Designing a minibinder against YukD from Lewinellaceae

The binder covers an exposed strand edge of the target, the helix beside it and the loop following that helix. The target is the type VII secretion system protein YukD, possibly just one domain of it, and the binder has 85 residues.

Target sequence: MSDFLNIVVRVMPGGEQLDVELPRFSTGQEILEGLLSENVAPRQTQQGEPLFYELISKTGNVRIEDHKTLHDLGIHDGETILLVPDLVAGSRIDR

Starting binder: SPRRWRIRPSADPRRAVRIRIGEYRLLLVPNELPDYVWWRVYEVDGDGEALFVDGIAVPIDPGVSDEESAREAARRYVEKARARQ

The two are predicted to dock like this:
């Protein structure tokens, strides 16, 4: 069994696809943090407001939980996950 | 070699631009947003493998071609990379 998992990350909006080789048992949190630390997508708006992202299973249309691996979720080599901006995280929660 | 992330462009990236600046051989792939292009920057090694190294925002300016925009992103990347040395 290879130490690495090959997945496709589709970056939203726009839908550009990236081929990502990552450690086989990376968690959702590690994947999200790794992608954003590499600057694959903007982390701020032009006005300096933070942008937050989540990872979504394409097949199940469910959030990839921070503590789960792709293996735990049944996501195999060559499958696609989505990196999706979350526009609600900052402004609507103030209430 | 131990754990390393490798991020590669899709097999057939459309609108990709190849740019050389000094020792840097770069492939730039655009992601167009409403007010700016997010250029994904890849360094190309001697074997032709493109590996992701950074993303650079360039404002959309009418009258600036895709190639001019990509060259601006490439220039900014190289300045940044040289500053880290």
């Amino acid at each position: 069994m290879s130490d690495f998992l090959n997945i496709v990350v589709r970056v939203m909006p726009g839908g550009e696809q990236l081929d990502v080789e990552l450690p086989r048992f990376s968690t959702g949190q590690e994947i999200l943090e790794g992608l954003l630390s590499e600057n694959v997508a903007p982390r701020q708006t032009q006005q300096g407001e933070p942008l937050f992202y989540e990872l979504i299973s394409k097949t199940g249309n469910v959030r990839i939980e921070d503590h789960k691996t792709l293996h735990d979720l049944g996501i195999h080599d060559g499958e696609t996950i989505l990196l999706v901006p979350d526009l609600v995280a900052g402004s609507r929660i103030d209430r | 070699s131990p754990r390393r992330w490798r991020i590669r462009p899709s097999a057939d990236p459309r609108r990709a631009v190849r740019i050389r600046i000094g020792e840097y051989r770069l492939l730039l792939v655009p992601n167009e947003l409403p007010d700016y292009v997010w250029w994904r920057v890849y360094e190309v090694d001697g074997d032709g493998e493109a590996l992701f190294v950074d993303g650079i925002a360039v404002p959309i300016d009418p009258g600036v071609s895709d190639e001019e925009s990509a060259r601006e992103a490439a220039r900014r990347y190289v300045e940044k990379a040289r500053a880290r040395q």

At the outset, binder Arg6 and Arg8 pair their backbones with target Glu21 and Asp19, while the binder's sheet meets the loop around target Asn39 to Pro42. Each candidate carries substitutions in the incumbent, the best binder so far, and is compared with it. All structures and binding effects are computed, and none has been checked experimentally.

1. Arg20Val replaces a strand residue with no consistent target contact. The prediction is essentially unchanged, so the starting design stays. Valine makes no consistent contact either, suggesting that this position lies outside the interface.

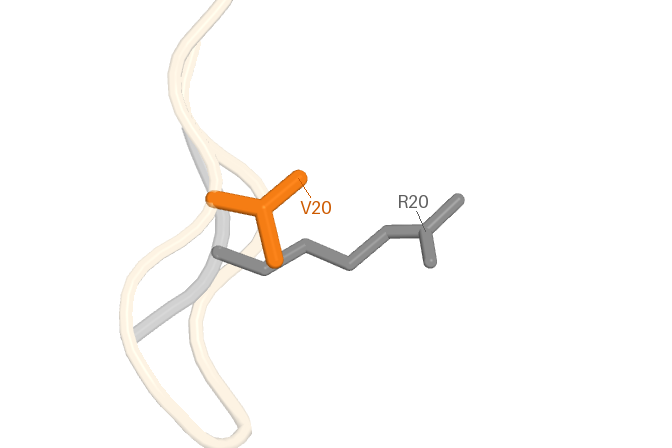
Arg20Val, with the old side chain gray and the new one orange; target residues, blue in these close-ups, are too distant to appear here. Each close-up shows one of several predicted models, with close polar atoms joined by dashes; the discussion ignores those that don't recur across predictions.

2. Trp5Lys changes a loop residue that lies against target Val20, Leu22, Pro23, Glu30, Ile31, Gly34 and Leu35. The predicted effect is strongly negative, and the model no longer places the binder reliably. A slender, charged lysine probably cannot cover this mostly hydrophobic patch between strand and helix as the broad indole does.

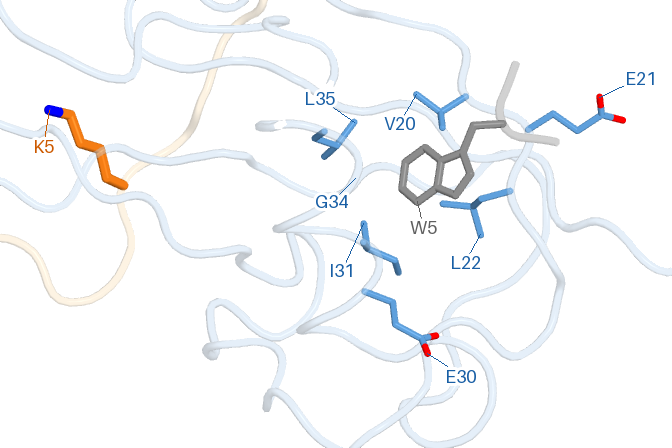
Trp5Lys laid onto the earlier pose, near target Val20, Leu22, Ile31 and Leu35.

3. Tyr36Leu alters a strand residue resting on target Gln46. It comes out ahead in the prediction and becomes the incumbent. Leucine rests on the same glutamine, so the contacts do not explain the gain.

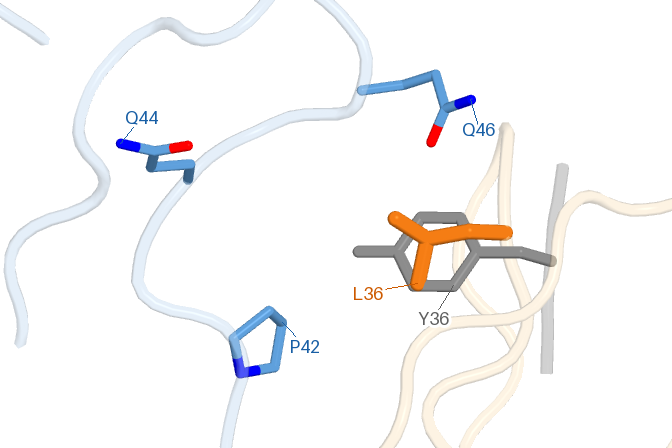
Tyr36Leu beside target Pro42, Gln44 and Gln46.

4. Leu33Tyr swaps a strand residue touching target Pro13 and Pro42. This is expected to enhance affinity and is carried forward. Tyrosine keeps both prolines and hydrogen-bonds to target Tyr53. Elsewhere, binder Arg4 gains a salt bridge to target Glu38, and binder Leu36 reaches target Thr45. The benefit may come from these wider adjustments as much as from the tyrosine's own bond.

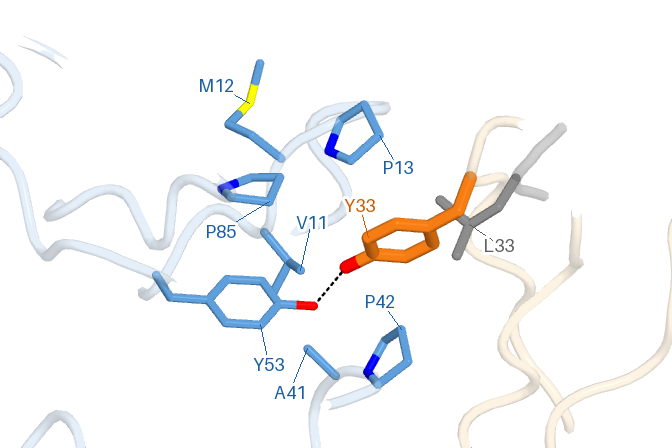
Leu33Tyr with target Pro13, Pro42 and Tyr53.

5. Phe52Leu and Asp54Pro change one strand, where the phenylalanine covers target Glu38, Asn39 and Val40 and the aspartate hydrogen-bonds to Asn39. The pair scores far below the incumbent. Leucine retains only Glu38, proline merely grazes Asn39, and binder Arg4 loses its salt bridge. Proline may also distort the strand, but the two effects cannot be separated.

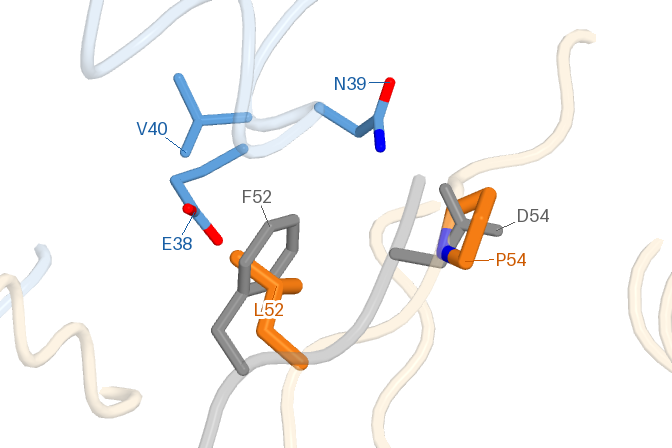
Phe52Leu and Asp54Pro facing target Glu38, Asn39 and Val40.

6. Trp38Val replaces a strand residue that spans target Asn39 through Pro42 and hydrogen-bonds to the backbone of Asn39 and Val40. It is predicted to impair binding severely, leaving no dependable binding mode. Valine lacks both the wide ring and its NH donor, which probably hold this loop together with the binder.

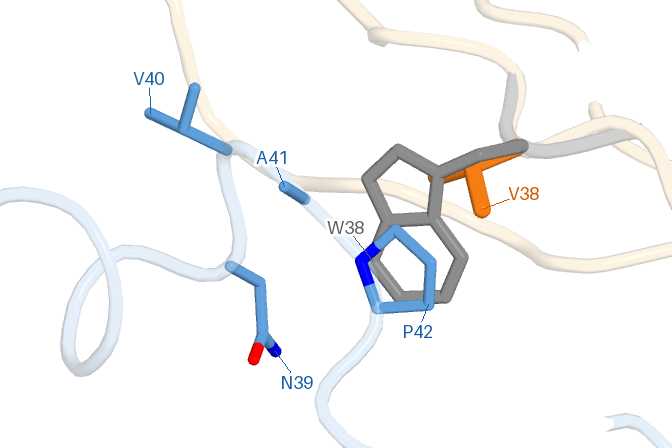
Trp38Val laid onto the earlier pose, beside target Asn39 to Pro42.

7. Leu36Asn puts an amide in place of the leucine lying on target Thr45 and Gln46. The candidate comes out behind in the prediction. Asparagine only brushes Gln46, suggesting that a compact nonpolar group fits here better than a short polar one, even though the partners are polar.

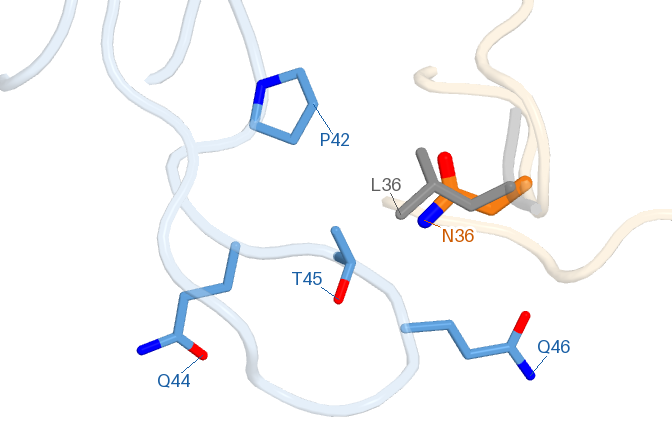
Leu36Asn near target Thr45 and Gln46.

8. Gly55Ile adds a side chain at a strand position that scarcely meets target Asn39. The predicted effect is large and negative, and the binder's placement becomes uncertain. A branched side chain may crowd the target loop or disturb the binder's own sheet.

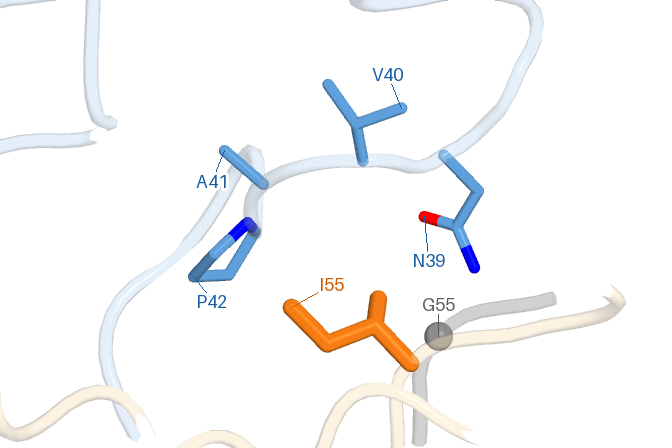
Gly55Ile next to target Asn39 to Pro42.

9. Arg6Gln changes a residue that meets target Glu21 through a backbone hydrogen bond, side-chain packing and a salt bridge. It scores level with the incumbent, which stays. Of those contacts glutamine keeps only the backbone bond, so strand pairing seems to matter more than the charge.

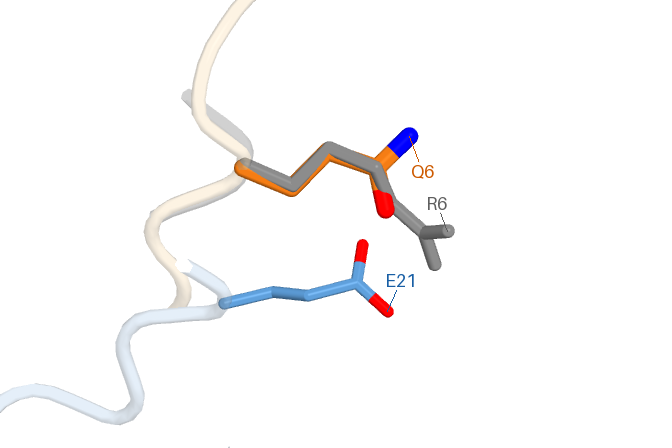
Arg6Gln opposite target Glu21.

10. Tyr33Gly comes with Trp38Phe. The tyrosine touches target Pro13, Pro42 and Tyr53, and the tryptophan holds target Asn39 to Pro42. Together the substitutions are expected to reduce affinity sharply. Glycine hardly reaches Pro13, while phenylalanine still covers the loop but cannot hydrogen-bond to its backbone. Binder Ser10 also loses a backbone bond to target Gln17. This candidate alone cannot show which substitution is responsible.

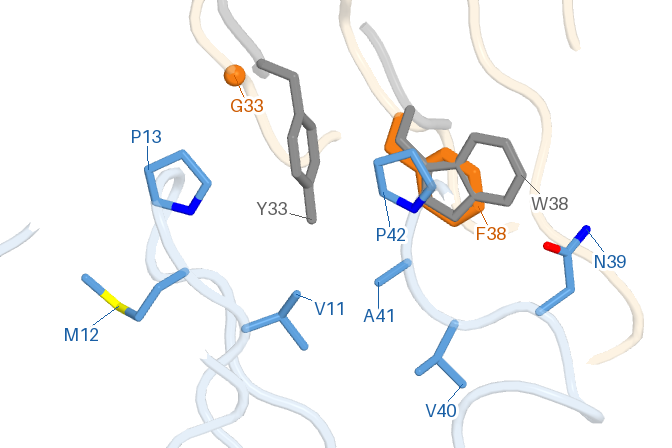
Trp38Phe and Tyr33Gly with target Pro13 and Asn39 to Pro42.

11. Phe52Arg puts a charge where the ring covers target Glu38, Asn39 and Val40. Binding is predicted to be impaired. Arginine finds no lasting partner, despite the glutamate on offer, and new bonds from binder Arg40 to the target backbone do not compensate. The site probably favors a flat packing surface over an opposite charge.

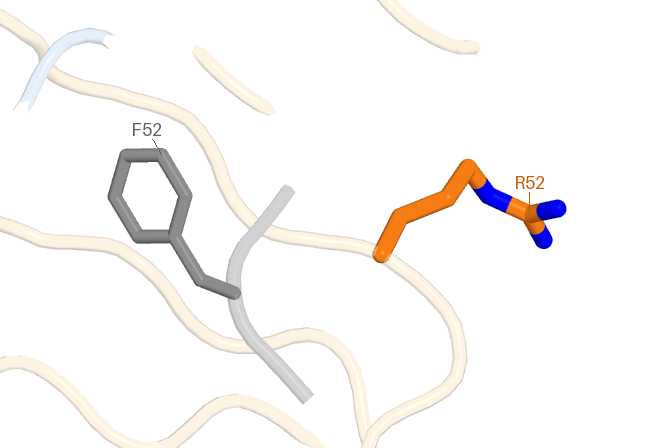
Phe52Arg with the old binder laid onto the new pose, where no target residue is near enough to draw.

12. Trp5Ala and Trp38Arg replace both the indole between the target's strand and helix and the one on its Asn39 loop. The candidate falls far behind in the prediction, with no trustworthy placement. That fits the earlier single replacements of each tryptophan, although neither new residue can be judged separately.

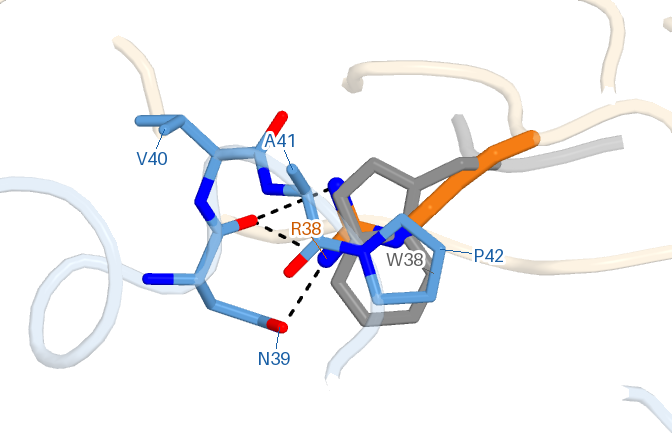
Trp38Arg beside target Asn39 to Pro42.

13. Asp35Gly accompanies Arg40Gln. The loop aspartate touches target Gln46 and hydrogen-bonds to its backbone, while the strand arginine lies against target Glu16, Leu18 and Val40. The pair is predicted to improve binding and becomes the incumbent. Both new residues make only faint contact, but binder Asn31 now hydrogen-bonds to the backbone of target Val11 and Gly15 and meets Gly14. Smaller side chains may let the sheet settle differently, though neither substitution can take the credit alone.

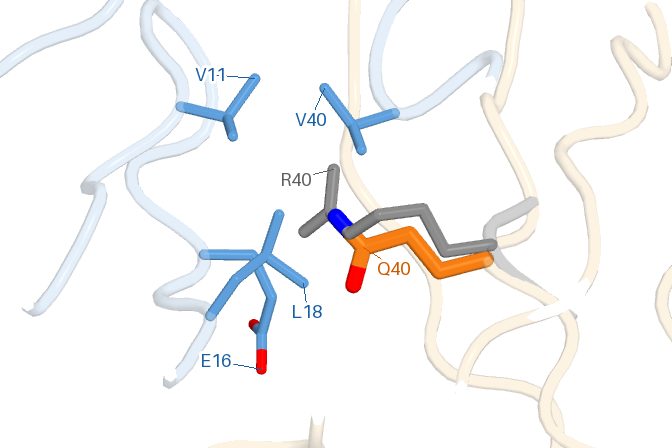
Arg40Gln among target Val11, Glu16, Leu18 and Val40.

14. Val29Asn and Gly55Thr alter a strand valine resting on target Glu16 and the glycine close to target Asn39. The candidate scores far below the incumbent, and the model cannot settle on a complex. Threonine branches like the isoleucine tried at position 55, so crowding is again plausible, but losing the valine may also matter.

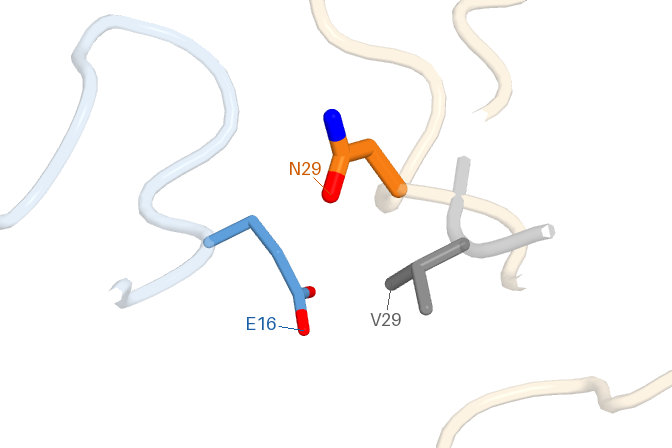
Val29Asn laid onto the earlier pose, beside target Glu16.

15. Arg8Lys changes a residue whose backbone pairs with target Asp19. The predicted effect is neutral, and the substitution is not kept. Lysine preserves the bond, as expected of a main-chain contact.

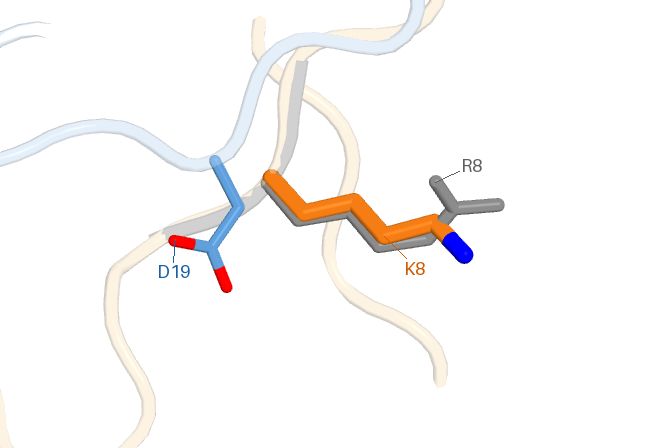
Arg8Lys opposite target Asp19.

16. Tyr33Gly, now alone, removes a ring that touches target Pro13, Pro42 and Leu51 at a position hydrogen-bonded to target Tyr53 and the Met12 backbone. Predicted binding hardly changes, and the incumbent stays. Glycine keeps just a trace of contact with Pro13, so the contacts do not explain this tolerance. The result points toward Trp38Phe as the problem in candidate 10, although the background has since changed.

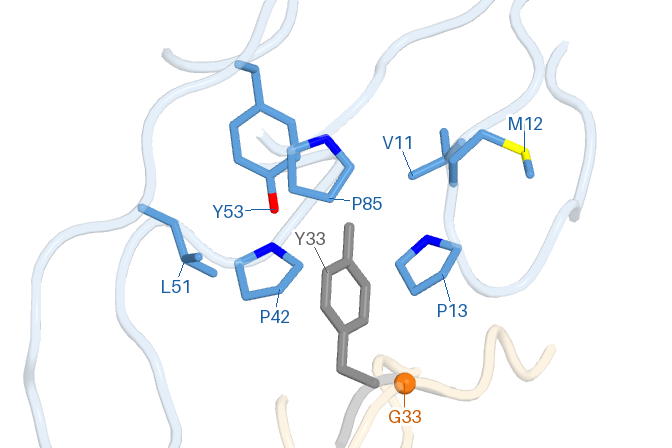
Tyr33Gly near target Met12, Pro13, Pro42, Leu51 and Tyr53.

17. Arg4Ala and Phe52Ile replace a loop arginine that now just skims target Phe4 and Glu21, and the ring on target Glu38, Asn39 and Val40. The predicted effect is negative. Alanine skims only Phe4, isoleucine holds only Val40, and binder Asn31 loses backbone bonds to target Gly15 and Glu16. Reduced coverage at position 52 is a plausible cause, though it is not isolated.

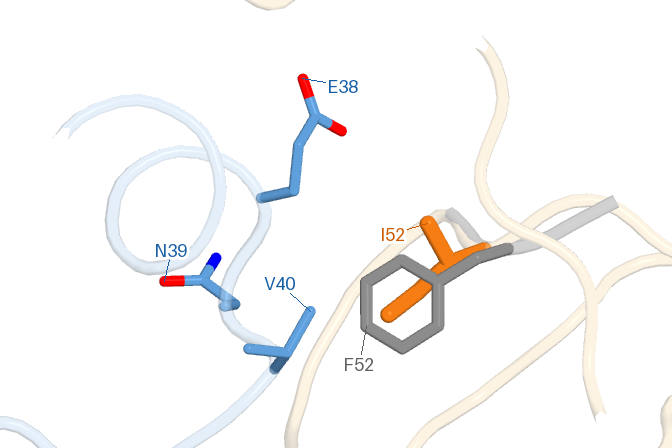
Phe52Ile facing target Glu38, Asn39 and Val40.

18. Arg4Thr changes only that arginine beside target Phe4 and Glu21. It comes out even in the prediction and is not adopted. Threonine lightly touches the same residues and Pro23, so this position appears peripheral, which adds to the suspicion on Phe52Ile.

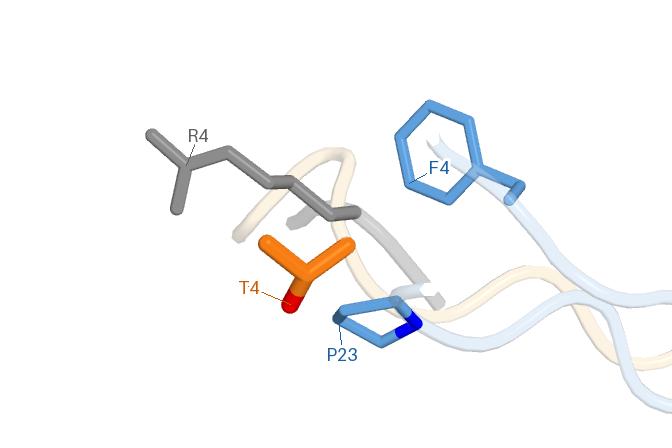
Arg4Thr near target Phe4 and Pro23.

The best design overall is candidate 13, carrying Leu33Tyr, Asp35Gly, Tyr36Leu and Arg40Gln. It scores far above the starting binder, and its interface is modeled with confidence.

Final binder: SPRRWRIRPSADPRRAVRIRIGEYRLLLVPNEYPGLVWWQVYEVDGDGEALFVDGIAVPIDPGVSDEESAREAARRYVEKARARQ

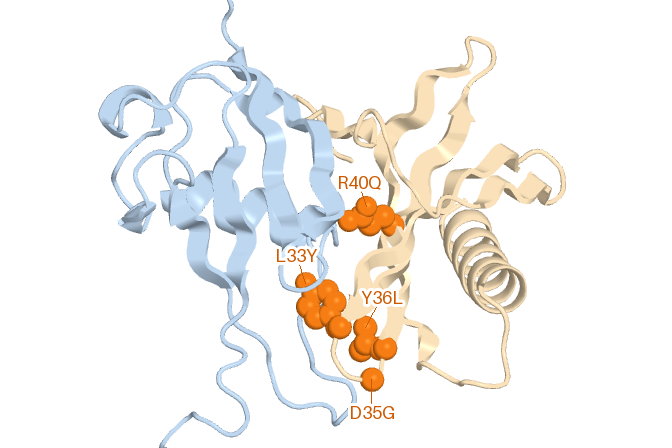
The final complex, with the target pale blue, the binder pale orange and side chains that differ from the start as orange spheres.

For this target, the predictions favor three aromatic anchors on the binder. Trp5 covers the hydrophobic patch around target Val20, Leu22, Ile31 and Leu35. Trp38 supplies both a broad ring and a hydrogen-bond donor to the Asn39 to Pro42 loop. Phe52 covers target Glu38 to Val40, with binder Asp54 bonding to Asn39 alongside. Smaller or charged replacements at these anchors are disfavored wherever tried, as are branched side chains in place of binder Gly55.

Binder positions 6 and 8 appear to contribute mainly through backbone pairing with the target's edge strand. Leucine is preferred over tyrosine or asparagine at binder position 36, and Gly35 with Gln40 is favored as a pair, accompanied by backbone bonds from binder Asn31. Binder positions 4 and 20 tolerate the single changes tried, and Tyr33, though favored over leucine, looks dispensable in the final design.